# Nanobody variants against Peptidase M15A

The nanobody covers a patch of Peptidase M15A where a helix lies beside a β-strand, presenting hydrophobic side chains and an open stretch of backbone among polar and basic residues. All structures and outcomes here are computed predictions, plausible but not checked by experiment.

Target sequence: MIQTKNFNPNTDKKLLCTCGHAECDKRSVNQETLDAIQRVRNDYGRPMNITSGGRCSNHPNEVHKSKPGDHQKCFAVDVAYKTTLERNKLMVLAGRHGATRVAFGKSFVHMAWTPTSDKSVPTWEY

Starting nanobody: ELQLVESGGGLVQAGGSLTVSCAASGFTFRKFMIGWSRQAPGKERELVAMILSNGLYAYADTVEGRFTISRDNAKNTLYLQMNSLKPEDTAMYYCVAFSLRALQRLDPNWLYWGQGTQVTVSG

The predicted pose of the binder on its target:
């Protein structure tokens, strides 16, 4: 995998699965997702605090799922935020750079480049 | 000039469904990201759902899978369909609009909201 200017899977542990399970494959975000978050970082203009990246099938947040989620498929990162303005800017930039799923919690934005079953992303502009 | 007016709140049993609406006047939604925030008694306001400028829907993790945001551009109206309601969903629900220009400039006047509509989930 080719690192980007600001993201290196060899040094940025949170891009990999950190579950600690004996059978953990330590999977990382895929190359397309890595390149996409670098484009978000360039426009964001500040460090992005990655709190989660790849997740193996044994990860505590994944073991109960009937189907692999965005993290298990290596399409997604969670990025910490402190303010409402930071959250909204991260969400806008993720969408601008091709994210196909965006979600958020009280302290993080989930952004994913999950392939859709349809080439068009649904829009509601008419 | 810019007005956001919520409606459709009410009392509903746990497990039930409710849709709230937001009518906008004085602008079109095309220049704004729009969404829903809520404030439960004694708690801070929290964003629930948003329609991003690229048309993606973003949901808070606490409502994902249960709530669906949509809008009708011809009527300049935003909707939030709430299914599988829980008592913790009880809150005042506010329509919110984010100025895209102000957000790009990090201007503190980037947020607009209405007066809210009360949703109460009992049971």
């Amino acid at each position: 995998m080719i690192q980007t200017k600001n993201f290196n899977p060899n040094t940025d542990k949170k891009l990999l699965c950190t579950c600690g399970h004996a059978e953990c494959d330590k999977r990382s975000v895929n190359q397309e997702t890595l390149d996409a978050i670098q484009r978000v970082r360039n426009d964001y203009g500040r460090p992005m605090n990655i709190t989660s990246g790849g997740r193996c099938s044994n990860h505590p947040n994944e073991v109960h799922k009937s189907k692999p989620g965005d993290h298990q498929k290596c399409f997604a990162v969670d990025v910490a935020y402190k303010t409402t303005l930071e959250r909204n800017k991260l969400m806008v930039l993720a969408g601008r750079h091709g994210a196909t799923r965006v979600a958020f919690g009280k302290s993080f934005v989930h952004m994913a480049w999950t392939p859709t079953s349809d080439k068009s992303v649904p829009t509601w502009e008419y | 000039e810019l007005q956001l007016v919520e409606s459709g709140g009410g009392l509903v049993q746990a497990g039930g469904s409710l849709t709230v609406s937001c009518a906008a006047s004085g602008f079109t939604f095309r220049k704004f990201m729009i969404g829903w925030s809520r404030q439960a008694p004694g708690k801070e306001r929290e964003l629930v759902a948003m329609i991003l400028s690229n048309g993606l829907y973003a949901y808070a993790d606490t409502v994902e899978g249960r709530f669906t945001i949509s809008r009708d551009n011809a009527k300049n109206t935003l909707y939030l369909q709430m299914n599988s309601l829980k008592p913790e969903d009880t809150a005042m629900y506010y329509c919110v609009a984010f100025s895209l220009r102000a957000l790009q400039r990090l201007d503190p006047n980037w947020l607009y909201w209405g007066q809210g509509t009360q949703v109460t989930v009992s049971g």

Numbering runs sequentially along each chain, without an antibody scheme. At the start, CDR2 and the adjoining framework lie along the target strand around V102 and F104, while CDR1 and CDR3 meet the helical region from target T84 to V92.

1. Relative to the starting design, Y57F is predicted to make the nanobody an equivalent binder. The tyrosine in CDR2 rests against target W124, whereas the phenylalanine meets target P122. The hydroxyl seems dispensable, and the start remains the running best.

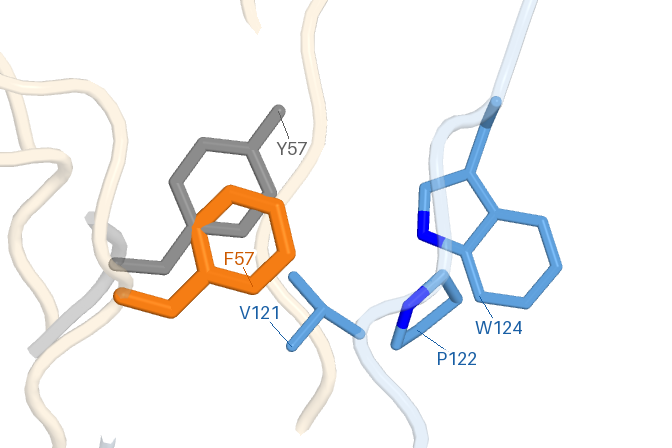
Y57F with target V121, P122 and W124, showing the old side chain in gray, the new one in orange and target residues in blue. Only one of the repeated predictions is pictured each time, with dashes for its possible hydrogen bonds; the text follows the consensus of the predictions, so the two can differ.

2. Carrying S53A, the binder forms a modelled interaction that about matches that of the running best. This CDR2 serine only grazes target V92, and alanine has no lasting contact. Binder L52 also slips off target M91, at no apparent cost. The edit is not kept.

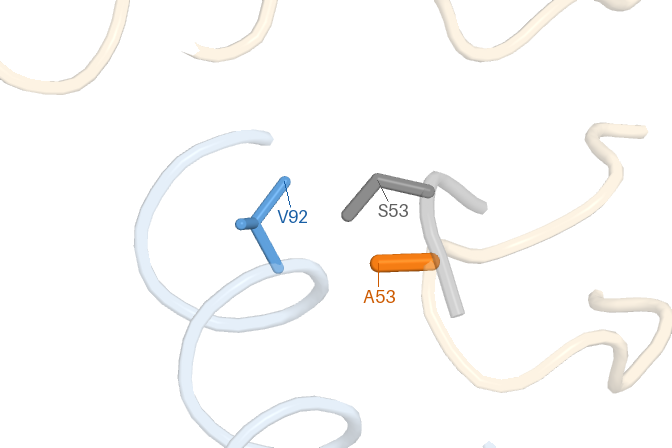
S53A with target V92.

3. What M33I+M50T does to predicted binding is weaken it. M33 in CDR1 normally sits against target V92, and M50 in CDR2 against target M91, but the mutant cannot be placed reliably. Shorter, β-branched side chains may cover this hydrophobic face poorly, though neither edit can be blamed alone.

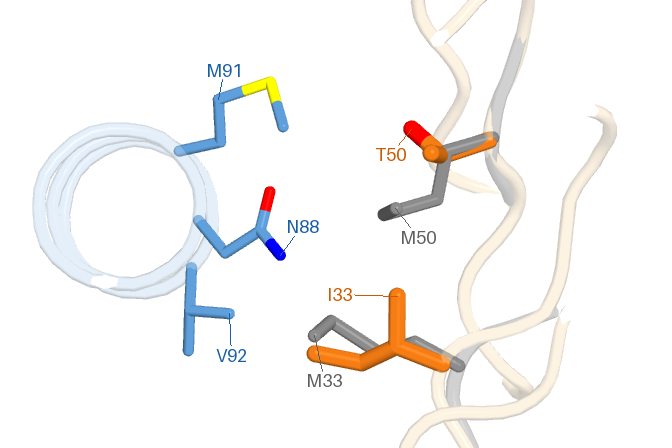
M33I+M50T laid onto the earlier design's pose, with target N88, M91 and V92.

4. The I34M+S99D mutant's computed binding underperforms the running best. Neither I34 in CDR1 nor S99 in CDR3 has a persistent target contact, and the mutant has no dependable pose, so contacts do not explain the loss.

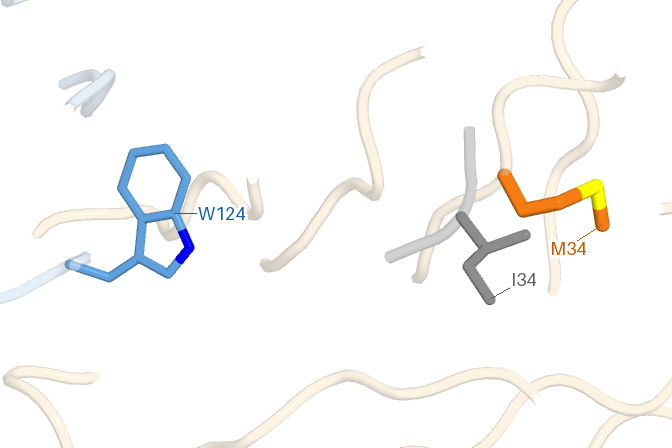
I34M with target W124.

5. In the predictions, M33L appears to boost binding greatly. Leucine lies against target V92 as methionine did. Elsewhere, binder L56 gains target V102, while binder N54 and F98 lose their packing against target G95 and N88, respectively. The less flexible leucine may fit the helix more neatly, although the contacts hardly account for so large a gain. This mutant becomes the running best.

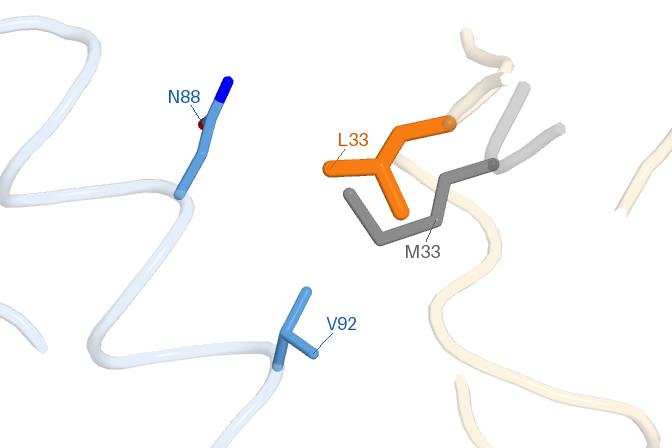
M33L with target N88 and V92.

6. What Y57F does to predicted binding, now on the M33L background, is essentially nothing. Either ring only brushes target V102, apparently leaving the hydroxyl little to do. Tyrosine stays.

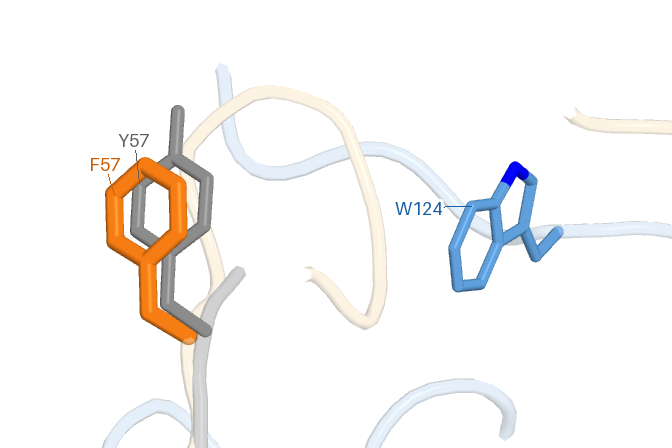
Y57F with target W124.

7. Relative to the running best, L33D+F98L is expected to make the nanobody a far poorer binder. Beforehand, L33 touches target V92 and F98 in CDR3 touches target T84; afterwards, the binding mode is uncertain. Burying a carboxylate against valine is a plausible penalty, but its effect cannot be separated from losing the aromatic ring.

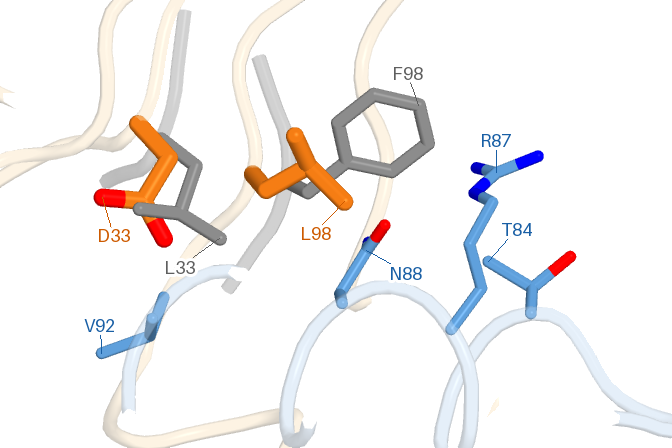
L33D+F98L laid onto the earlier design's pose, with target T84, R87, N88 and V92.

8. Carrying A58I, the binder forms a predicted interaction far weaker than that of the running best. The CDR2 alanine tucks its methyl against target V102 and F104, and with isoleucine no convincing complex emerges. There is probably too little room, so extra bulk would push the neighbouring binder backbone off the target strand.

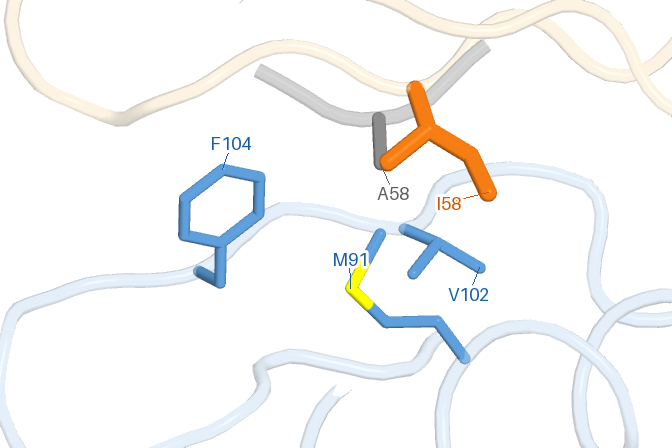
A58I with target M91, V102 and F104.

9. What F98Y does to modelled binding is strengthen it. The ring trades target T84 for N88, and more of CDR3 engages target K89: binder L103 and L106 lean against it, and binder Q104 makes a backbone hydrogen bond to it. The gain may come from the loop settling onto the helix. F98Y joins M33L in the running best.

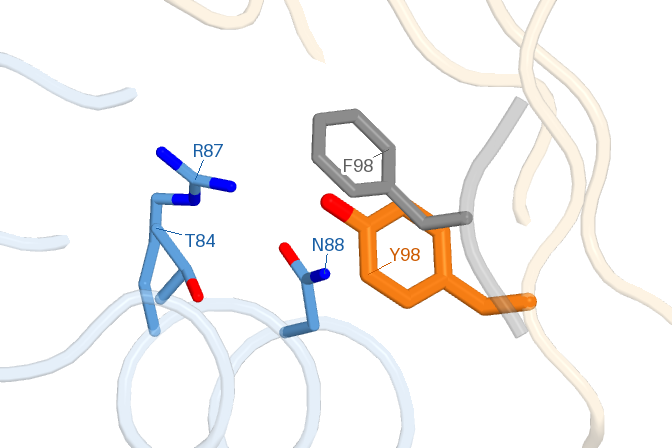
F98Y with target T84, R87 and N88.

10. The Q104L+W110S mutant's predicted binding outperforms the running best. In CDR3, L104 keeps the backbone hydrogen bond to target K89 and adds packing, presumably along the lysine's aliphatic stem, as binder L103 leaves that residue. W110 has no stable target contact by this stage, and serine just skims target L85. The new packing may help, but neither edit is tested alone. Both are carried forward.

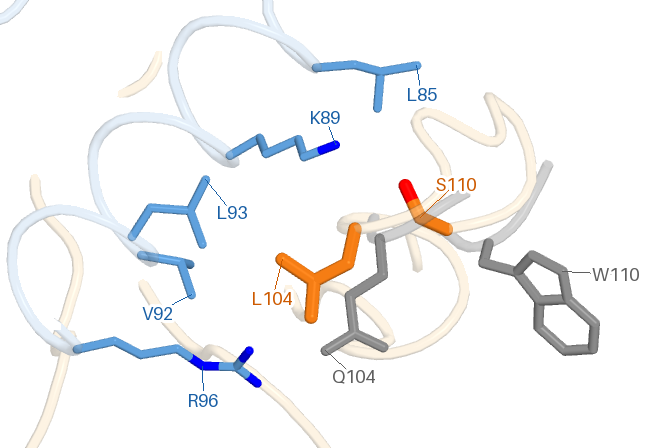
Q104L+W110S with target L85, K89, V92, L93 and R96.

11. In the predictions, the reversion Y98F appears to be neutral. In the running best, the tyrosine both contacts and hydrogen-bonds to target N88. Phenylalanine scarcely reaches it, and binder L104 loses its packing against target K89. The hydroxyl's earlier advantage therefore seems to depend on the rest of CDR3. Tyrosine is retained.

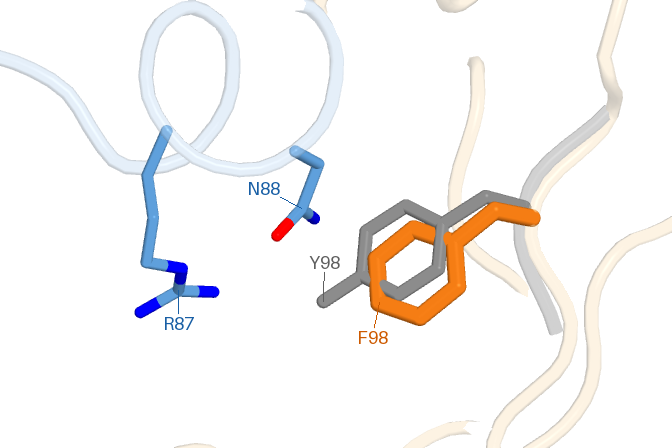
Y98F with target R87 and N88.

12. What Y59W+L100W does to computed binding, relative to the running best, is reduce it. In CDR2, W59 keeps the main-chain hydrogen bond to target F104 and adds one to V102. In CDR3, L100 sat against target V92, but tryptophan finds no steady partner. Among other shifts, binder M50 gains target M91, binder L103 moves from target L85 to K89, and binder L104 stops packing there. A disturbed CDR3 may outweigh the gains, though the edits are not separated.

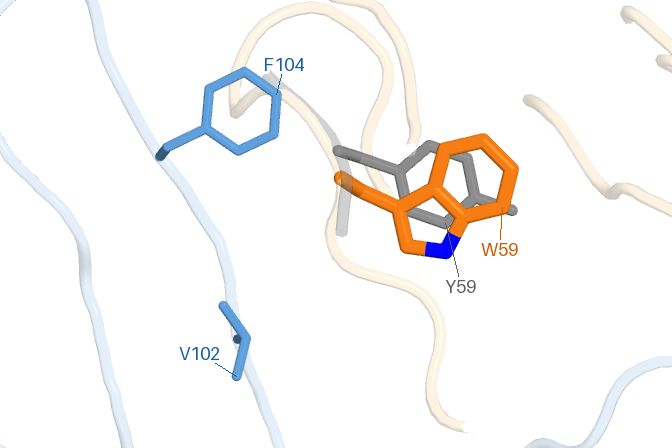
Y59W with target V102 and F104.

13. Relative to the running best, L56Y+Y59V makes the nanobody a far poorer predicted binder. L56 in CDR2 spans target T100, R101 and V102, whereas tyrosine keeps T100 and reaches toward target T116. Binder L52 loses target M91, although binder D61 gains packing against target F104. V59 pairs its backbone with target V102 and F104. Losing the leucine's fit along the strand is a likely cost, but the valine may contribute.

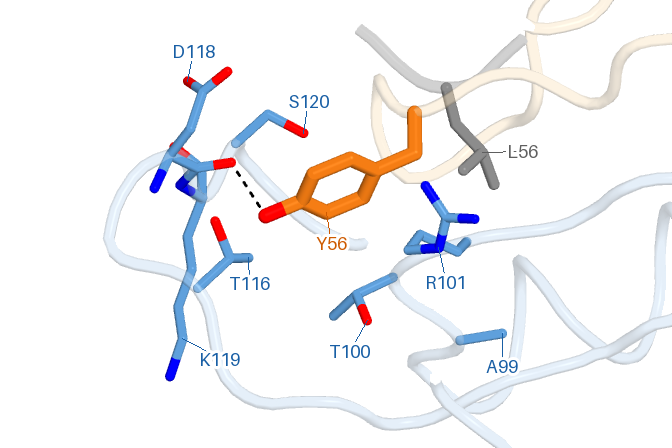
L56Y with target residues including T100, R101 and T116.

14. Carrying Y57W+L106A, the binder forms a modelled interaction far weaker than that of the running best. Binder position 57 stays at the fringe of target V102. L106 in CDR3 nestles among target R46, L85 and K89, while alanine only grazes L85. Binder Y98, L100 and L103 also lose packing against target N88, V92 and L85, respectively, though binder D61 gains it against target F104. This suggests that L106 anchors the loop, without ruling out a cost from the tryptophan.

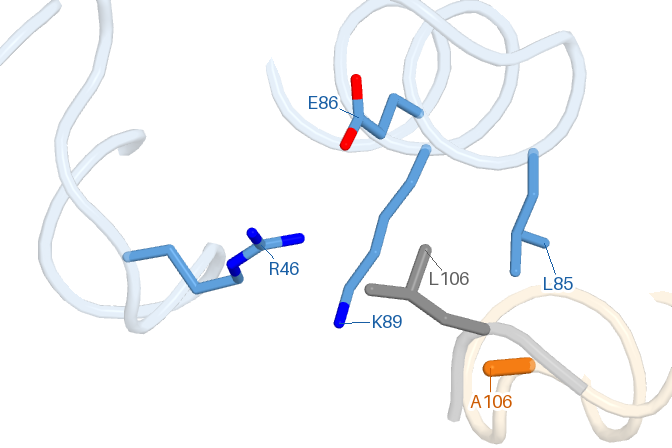
L106A with target R46, L85, E86 and K89.

15. What L52F does to predicted binding is weaken it. This CDR2 leucine bridges target M91 on the helix and V102 on the strand. Phenylalanine contacts target M91 and V92, both on the helix, so it apparently supplies hydrophobic surface in a shape that gives up the bridge.

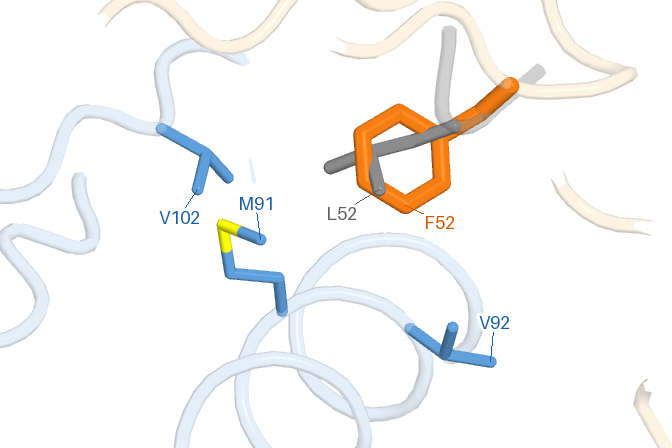
L52F with target M91, V92 and V102.

16. The L52K+L56I mutant's computed binding falls far below that of the running best. The leucines converge on target V102, with L52 also covering target M91 and L56 target T100 and R101. The mutant has no trustworthy placement. Lysine would bring charge into a hydrophobic seam and isoleucine would alter the fit beside it, so either could be responsible.

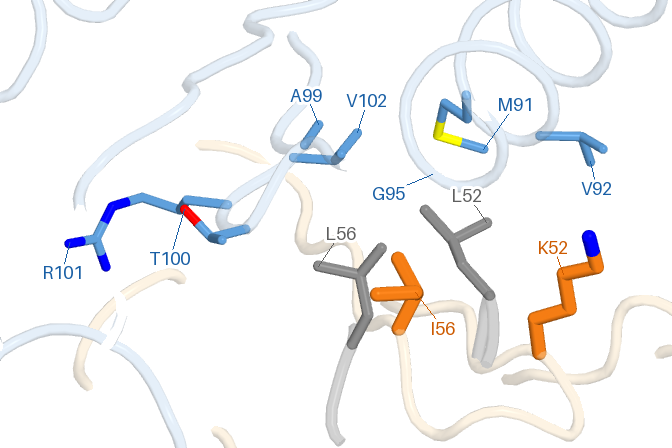
L52K+L56I with target residues including M91, T100, R101 and V102.

17. In the predictions, Y57A appears to be neutral. Alanine, like tyrosine, makes only glancing contact with target V102. Binder N54 gains packing and a hydrogen bond to the backbone of target G95, while binder A58 loses target F104. Even the ring seems unnecessary here, and the running best is unchanged.

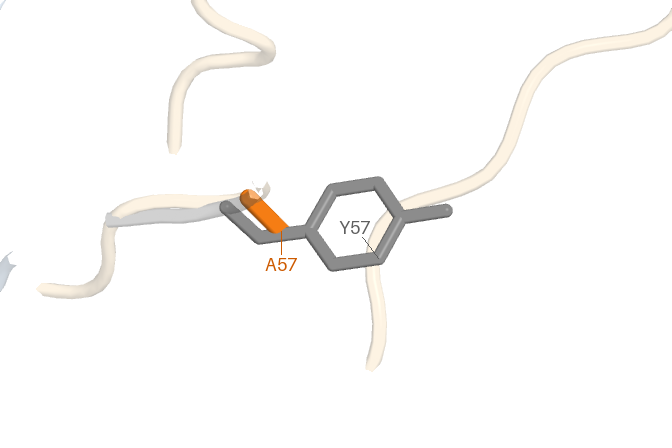
Y57A, with no target residue close enough to be drawn.

The best design overall is mutant 10, which carries M33L+F98Y+Q104L+W110S. It is predicted to bind far better than the start, with a confidently modelled interface.

Final sequence: ELQLVESGGGLVQAGGSLTVSCAASGFTFRKFLIGWSRQAPGKERELVAMILSNGLYAYADTVEGRFTISRDNAKNTLYLQMNSLKPEDTAMYYCVAYSLRALLRLDPNSLYWGQGTQVTVSG

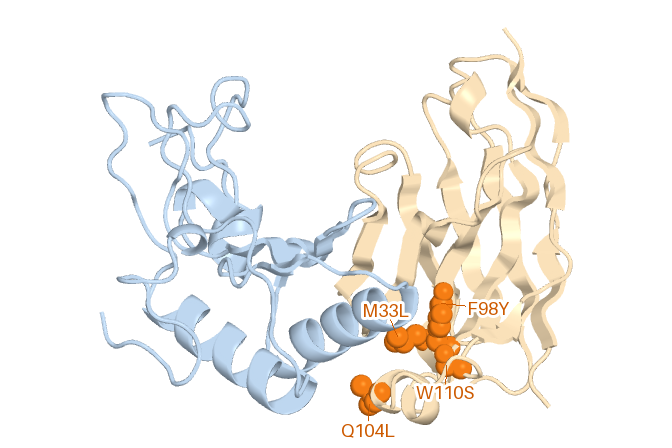
The final complex, with the target in pale blue, the binder in pale orange and the side chains that differ from the start as orange spheres.

The predictions favor a binder that pairs its backbone with the target strand and covers the adjacent helix with medium-sized aliphatic side chains. Binder Y59 and D61 hydrogen-bond through their main chain to target F104, while binder L47, A58 and A60 gather around that residue. Position 58 is best kept small. Leucine is favored at binder positions 52 and 56, around target M91 and V102, and at 33 and 100, against target V92; single edits support this at 33 and 52.

In CDR3, the favored leucines at 103, 104 and 106 cover the area around target L85 and K89. An aromatic residue at 98 lies by target N88, with tyrosine matching or beating phenylalanine depending on the background. Binder position 57 tolerates tyrosine, phenylalanine or alanine.

The predictions argue against extra bulk at binder positions 52 and 58. Less certainly, because the evidence comes from paired edits, they also disfavor charge at 33 or 52, large aromatics at 56 or 100, and trimming L106.